Q: What is the target, and where does the binder sit on it?

A: The target is EthD, an ethyl tert-butyl ether degradation protein from the fungal family Nectriaceae. The binder, a nanobody, is modelled against a mostly helical patch and an adjoining strand. All structures and outcomes here are computed rather than measured, so they may be mistaken.

Q: The target sequence is: MPANTTILYPKLRDDAWFDLDYYVSKHMALVADKWAPFGLLNWQVLKFVADDGHEPEYSIGAFCTWESLEGAKEAISSPESKIIFQDIVNFSSIKPLHMMATIEGGASVGQ

The starting nanobody is: EVQLVESGGGLVQAGGSLRLSCVASGISIEDSVLAWYRQPPGNERDWVATIFDENIYYADSVKGRFTVSRDNAKNTLYLQMNSLEPEDTATYYCWDIFNDIWGQGTLVTVSS

Predicted starting complex, target first:
């Protein structure tokens, strides 16, 4: 049963920082390399935009699709995840929200 | 210095219960990703459960029988093991994934 993991980073305050270029180019490549054997299928990193002048409460989101929820759980809990978690200091001073979900629907529309 | 110390293991009959503790020092457990692993005699370590923020994940073999909790004030992670089976016999370890620190382990023996 396909699944999703969702990571949301809060908007930055004062001394907090987040290196988006490193995250996309280095960290997510590491994630893909280590978690592909557990069924990671794809990932997207989103930079949330202001709506009518209101800054969103979260600035960055990462969304991963997995072959199964079991694979996602095993990946996070595995020894292979050590290097992924140790890499966080290279791009973020802030703690994200982390959630797992089952995918209850989806389709490609048009081409 | 980061340390994890497990306790609570022992000998128990099948169907019984045990509560394991993992006391942390040098880190705050609420800010880490923590796991319970077990190593059956003569085998590799097997994943049991992981706590990450407010989410707790269990291996299929222990779902419904084992419960993870933590007490942030005591900086302690717990594993409540119910309906124990001989197959649960193993040395149980807690693991701080963020810091890559393992405890020394606590032996659980489940007799039939």
């Amino acid at each position: 049963m396909p699944a999703n993991t969702t990571i949301l980073y809060p908007k930055l305050r004062d001394d907090a920082w987040f290196d988006l270029d490193y995250y996309v180019s280095k960290h997510m490549a590491l994630v893909a390399d280590k978690w592909a054997p557990f069924g990671l299928l794809n990932w997207q990193v989103l930079k949330f935009v202001a709506d009518d002048g209101h800054e969103p409460e979260y600035s960055i989101g990462a969304f991963c699709t997995w072959e199964s929820l079991e694979g996602a759980k095993e990946a996070i809990s595995s020894p292979e995840s050590k290097i992924i978690f140790q890499d966080i200091v290279n791009f973020s001073s802030i703690k994200p929200l982390h959630m797992m979900a089952t995918i209850e629907g989806g389709a490609s529309v048009g081409q | 210095e980061v340390q994890l110390v497990e306790s609570g293991g022992g000998l128990v009959q099948a169907g019984g219960s045990l509560r394991l503790s993992c006391v942390a020092s040098g880190i705050s457990i609420e800010d880490s990703v923590l796991a319970w692993y077990r190593q059956p005699p003569g085998n590799e370590r097997d994943w049991v459960a992981t706590i990450f923020d407010e989410n707790i994940y269990y291996a299929d073999s222990v779902k419904g029988r084992f419960t993870v909790s933590r007490d942030n004030a005591k900086n302690t992670l717990y594993l409540q093991m119910n309906s124990l089976e001989p197959e649960d016999t193993a040395t149980y370890y807690c693991w701080d994934i963020f810091n890559d620190i393992w405890g020394q382990g606590t032996l659980v023996t489940v007799s039939s």

Numbering each chain sequentially, with no antibody scheme, what does the swap I97F do?

A: The binder's I97, in CDR3, rests against target F85. The mutant ranks lower than the parent sequence, meaning the best design so far. It has no reliable pose, so one can only infer that a rigid ring fits this space less well than isoleucine.

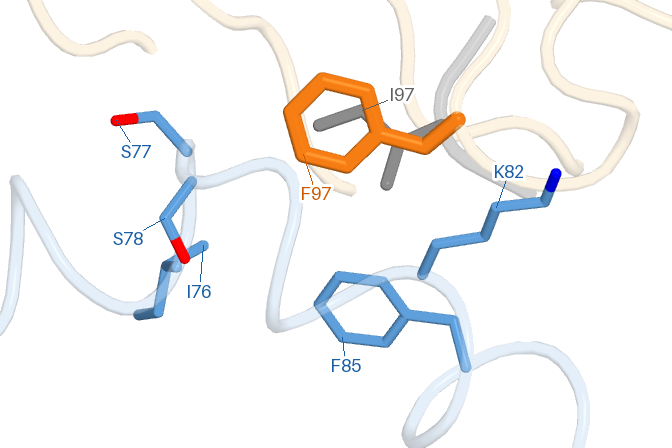
I97F is shown with the old side chain gray, the new one orange, and target I76, S77, S78, K82 and F85 blue. Throughout, dashed lines are the polar contacts of just the one model drawn; the text counts only contacts that most of the models share.

Q: What about F52G+F98A?

A: The binder's F52, in CDR2, touches target I76, F85 and H98, while its F98, in CDR3, also meets target F85. Predicted binding is weaker, and the mutant's placement is uncertain. Removing both rings probably costs nonpolar contact, though the swaps cannot be judged separately.

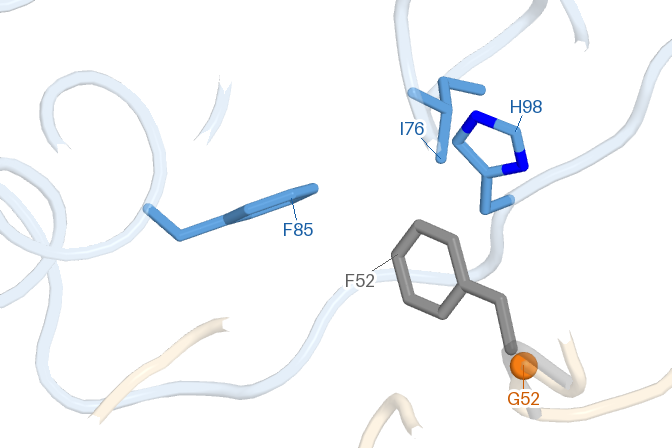
F52G is laid onto the parent's pose beside target I76, F85 and H98.

Q: How does D100E fare?

A: The binder's D100, in CDR3, lies against target K82 and forms a salt bridge with it. The swap is computed to be unfavorable, with no dependable model of the new contacts. Glutamate keeps the charge, so its extra length may put the carboxylate in a less useful place.

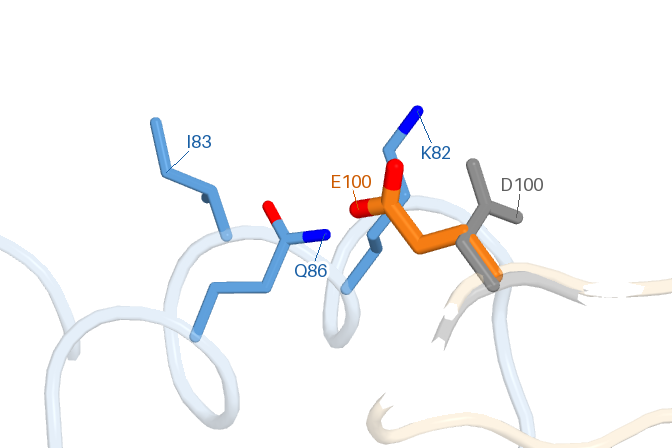
D100E is overlaid on the parent's pose near target K82, I83 and Q86.

Q: And F52V?

A: This replaces the binder ring that lies across target I76, F85 and H98. The mutant is a poorer predicted binder, and its pose is unresolved. Valine is still hydrophobic, which suggests that the position also needs reach or a flat face.

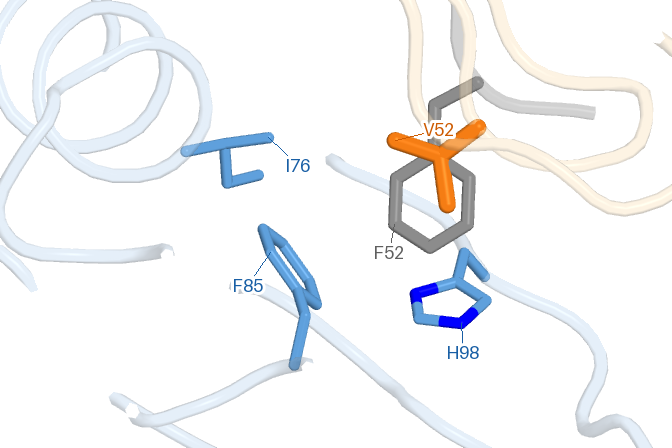
F52V appears with target I76, F85 and H98.

Q: What happens with Y57F+D100E?

A: The binder's Y57, in CDR2, contacts target K73 and M100, and its D100 pairs with target K82. This mutant ranks lower and cannot be placed with confidence. Because D100E is unfavorable alone, the result says little about losing the tyrosine hydroxyl.

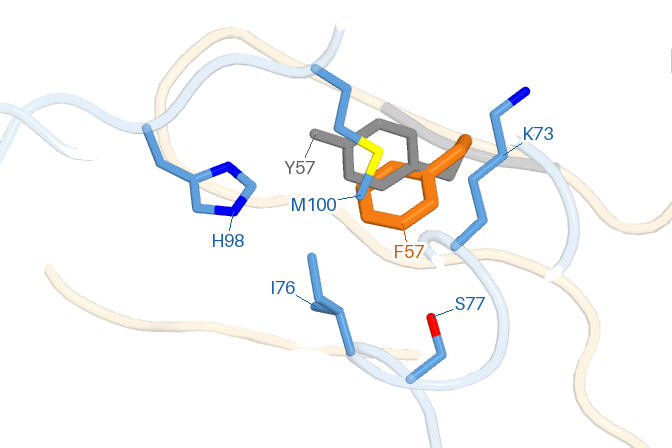
Y57F is laid onto the parent's pose among target K73, I76, S77, H98 and M100.

Q: What does Y57L do?

A: It replaces the same tyrosine, beside target K73 and M100. Predicted binding is stronger, and this mutant becomes the parent sequence. Leucine keeps those contacts and also reaches target I76. A compact, branched side chain seems to suit the nonpolar surface formed by isoleucine, methionine and the hydrocarbon stem of lysine.

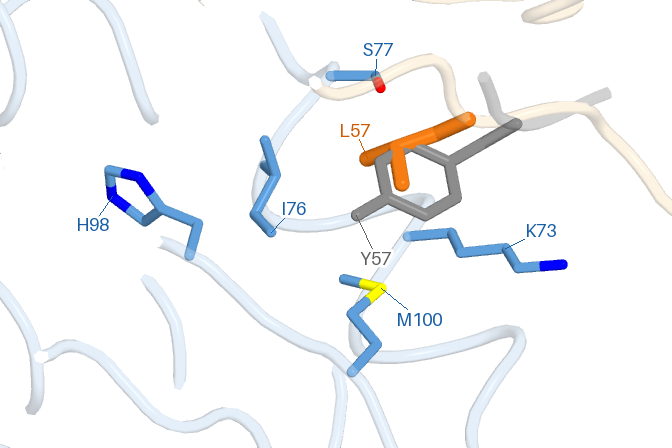
Y57L is shown among target K73, I76, S77, H98 and M100.

Q: From that parent sequence, how does F52H+L57V compare?

A: The binder's F52 now touches target I76 and H98, and its L57 meets target K73, I76 and M100. The mutant ranks far lower, with no settled pose. Histidine is more polar than phenylalanine and valine is shorter than leucine, so either could loosen the packing around target I76.

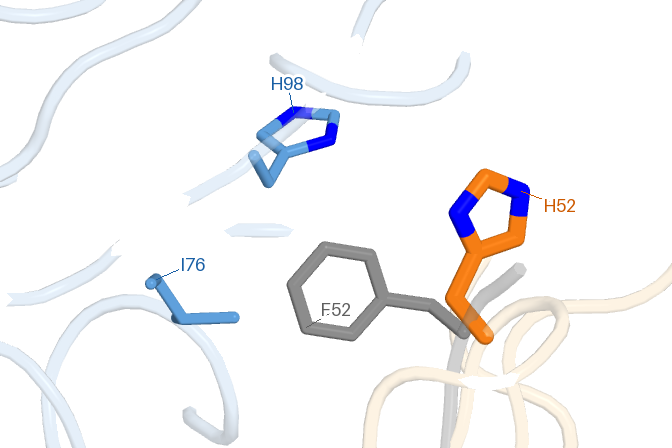
F52H is superimposed on the parent's pose beside target I76 and H98.

Q: What about D53Q+W95M?

A: The binder's D53, in CDR2, forms a salt bridge with target K95. The binder's own W95, in CDR3, covers target S78 and P79. The pair is computed to be strongly unfavorable, and the new contacts are unclear. Losing the charge, the broad ring or both could be responsible.

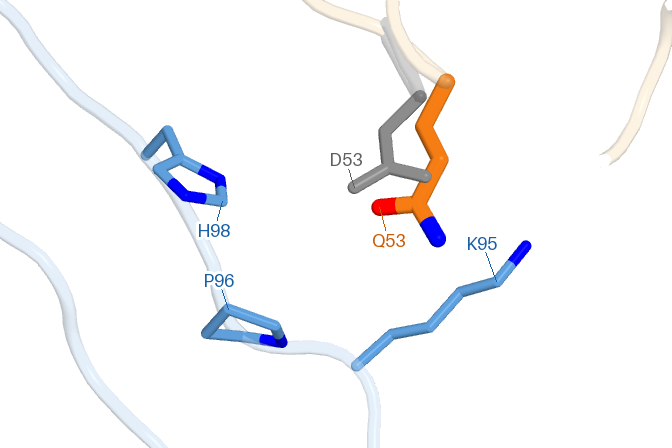
D53Q is laid onto the parent's pose near target K95, P96 and H98.

Q: And L57Q+F98H?

A: The binder's L57 sits against target K73, I76 and M100. Its F98 touches target F85 and hydrogen bonds through its backbone to target Q86. This is a much poorer predicted binder, without a trustworthy pose. Both swaps bring polar groups to largely nonpolar contacts, a plausible cost that cannot be assigned to either alone.

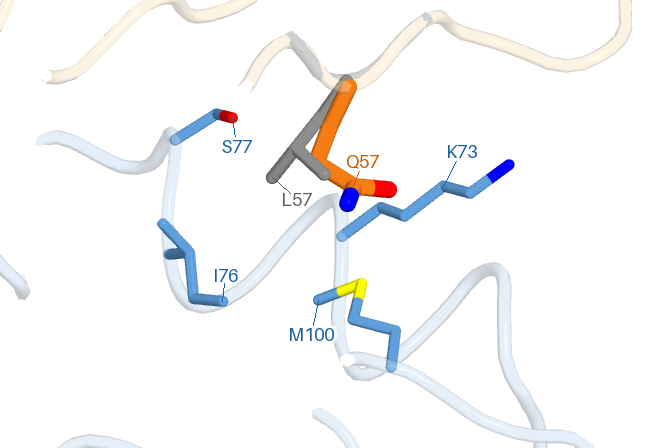
L57Q is overlaid on the parent's pose with target K73, I76, S77 and M100.

Q: How does V33A+F98W come out?

A: The binder's V33, in CDR1, and its F98 both lean on target F85. Predicted binding is much weaker, and no clear arrangement emerges. Alanine may leave a gap beside the target's ring, or tryptophan may crowd it.

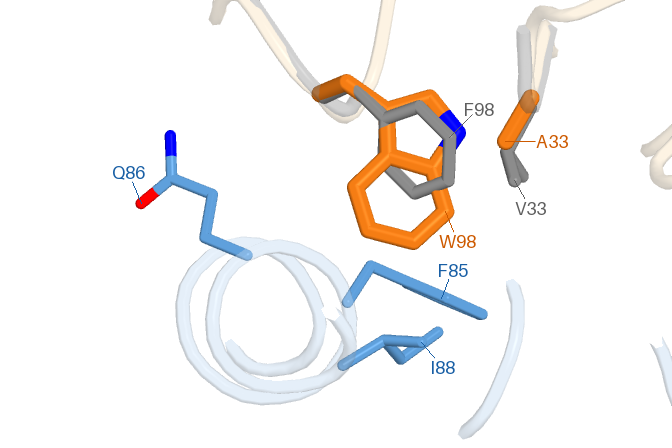
V33A+F98W is laid onto the parent's pose near target F85, Q86 and I88.

Q: What is the effect of I97S?

A: It removes the binder isoleucine that touches target F85. The mutant ranks far lower, and its position on the target is uncertain. With small, polar serine and bulky phenylalanine both losing ground, the site appears to prefer a medium-sized aliphatic side chain.

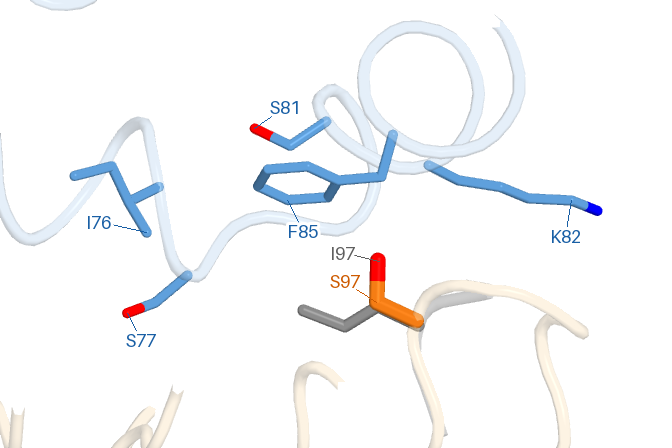
I97S appears among target I76, S77, S81, K82 and F85.

Q: What about F52Y?

A: The binder's phenylalanine lies against target I76 and H98. The swap is computed to be unfavorable, and the model offers no firm contacts. Tyrosine adds only a hydroxyl, so the tip of the ring may lack room or a hydrogen-bond partner for it.

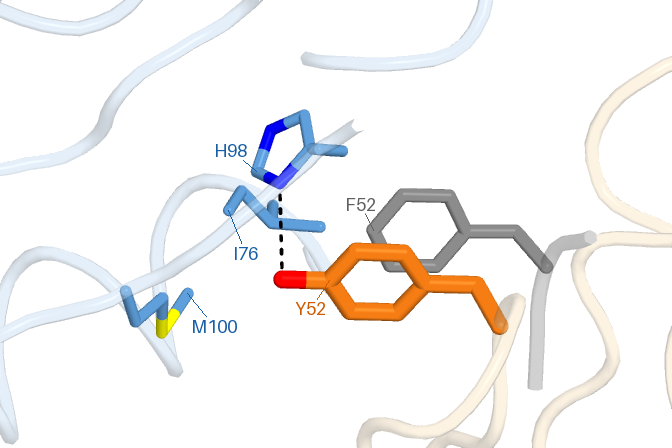
F52Y is shown beside target I76, H98 and M100.

Q: And N55D?

A: The binder's N55, in CDR2, rests on target H98, in the strand. The mutant is a poorer predicted binder with an ill-defined pose. Aspartate has nearly the same shape, which points to the added charge or the lost amide donor as the likely cost.

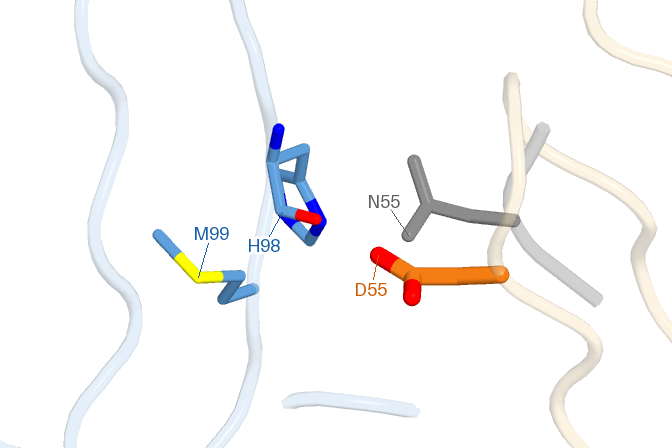
N55D appears next to target H98 and M99.

Q: How does F98K fare?

A: The binder's F98 contacts target F85, with a backbone hydrogen bond to target Q86. Predicted binding is much stronger, so F98K joins Y57L in the parent sequence. Lysine keeps both interactions and also lies along target Q86, while binder I97 gains contact with target S81. The flexible hydrocarbon stem may follow the helix better than a ring does, leaving the charged tip in water. No salt bridge appears for it, and these modest contact changes may not fully explain so large a gain.

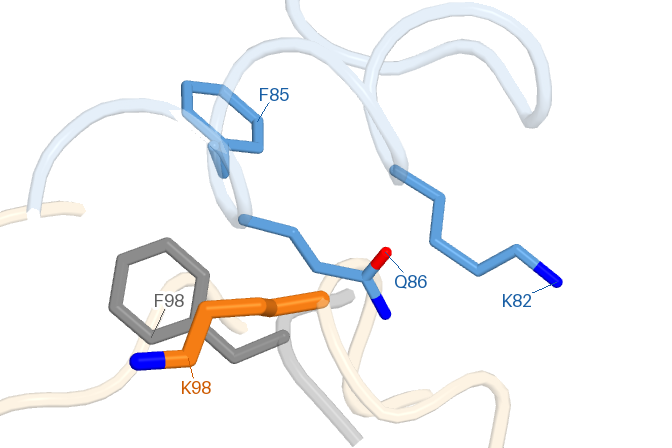
F98K is shown with target K82, F85 and Q86.

Q: What happens with T50Q+Y58D?

A: Both positions are in the binder's CDR2, where T50 hydrogen bonds to target S77 and the backbone of Y58 bonds to target K73. The mutant ranks far below the new parent sequence and has no reliable placement. Glutamine may be too long to preserve threonine's bond. Aspartate could in principle keep a backbone bond, but might disturb the local structure.

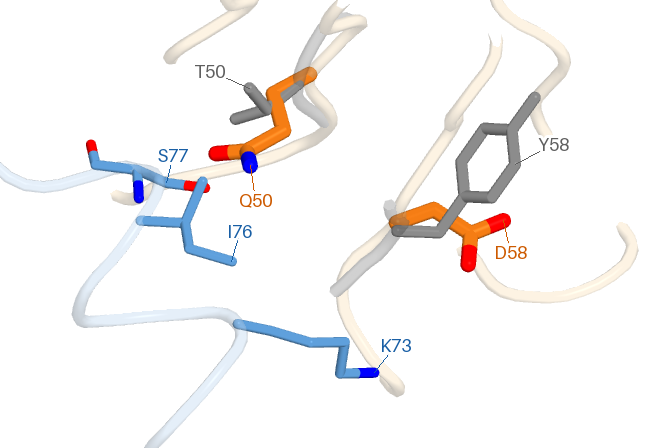
T50Q+Y58D is laid onto the parent's pose near target K73, I76 and S77.

Q: What about V33L+T50V?

A: The binder's V33 touches target F85, and its T50 bonds to target S77. Together the swaps are computed to be very unfavorable, leaving the pose in doubt. Valine resembles threonine in shape but lacks its hydroxyl, and leucine may be too large at position 33. Either could account for the drop.

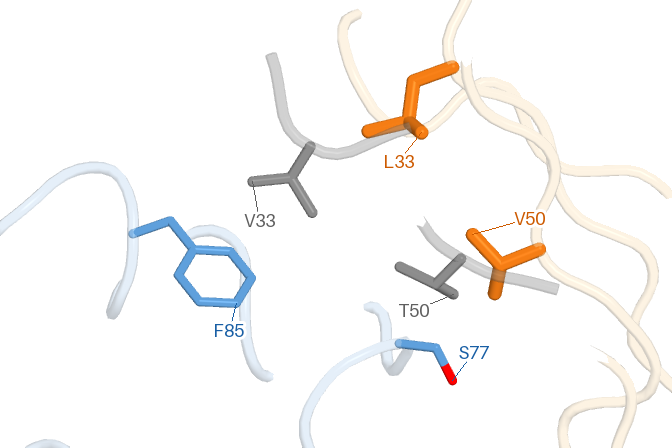
V33L+T50V appears with target S77 and F85.

Q: And F52T?

A: This again replaces the binder ring against target I76 and H98. Predicted binding is far weaker, and the new contacts cannot be read reliably. As with valine, a short, branched side chain probably cannot span the space between the target's helix and strand.

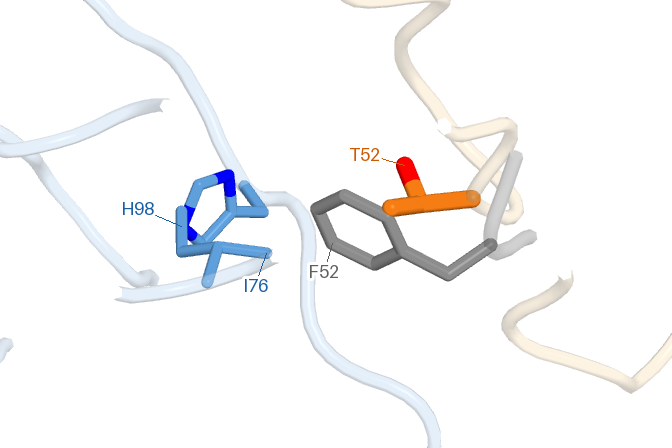
F52T is shown beside target I76 and H98.

Q: How does F52W+I56T compare?

A: The binder's F52 meets target I76 and H98, while its I56, also in CDR2, has no consistent contact with the target. The mutant is a better predicted binder, and both swaps are kept. Tryptophan touches the same target residues, and threonine likewise makes no lasting contact. The broader ring may cover that surface more fully, but neither swap is seen alone, so an indirect contribution from I56T remains possible.

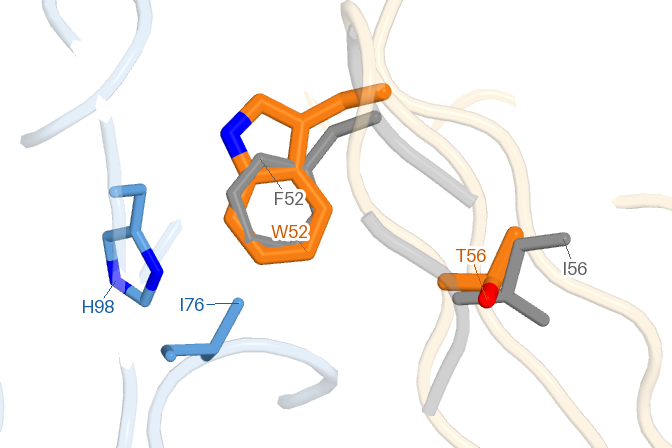
F52W+I56T is shown with target I76 and H98.

Q: Which design ranks highest overall?

A: The one carrying F52W+I56T+Y57L+F98K, which ranks far higher than the start and has a confidently modelled interface. Its sequence is: EVQLVESGGGLVQAGGSLRLSCVASGISIEDSVLAWYRQPPGNERDWVATIWDENTLYADSVKGRFTVSRDNAKNTLYLQMNSLEPEDTATYYCWDIKNDIWGQGTLVTVSS

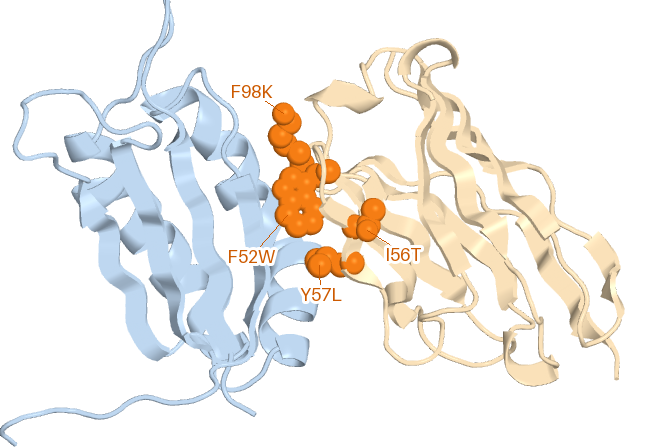
The whole final complex is shown with the target pale blue, the binder pale orange, and side chains that differ from the start as orange spheres.

Q: What does this target want from a binder?

A: The predictions favor closely fitted nonpolar contacts. Over target I76, H98 and M100, that means a large aromatic at binder position 52 and leucine at 57. Around target F85, the favored design has valine at 33, isoleucine at 97 and lysine at 98, which also reaches target Q86. Binder W95 covers target S78 and P79, and the framework's W47 lies on target K73 and S77.

Polar contacts complete the modelled interface. Binder Y37, W47 and T50 hydrogen bond to target S77, and neutral N55 rests on target H98. Binder aspartates meet the target's lysines: D31 and D53 pair with K95, D60 with K73, and D100 with K82, although D60 also sits near the like charge of target E70. Several of these binder positions are never varied, or change only in pairs, so their individual worth is uncertain.

The predictions argue against small side chains or tyrosine at binder position 52, serine or phenylalanine at 97, aspartate at 55 and glutamate at 100. They favor matching length and shape as well as chemistry, since even conservative swaps can rank lower.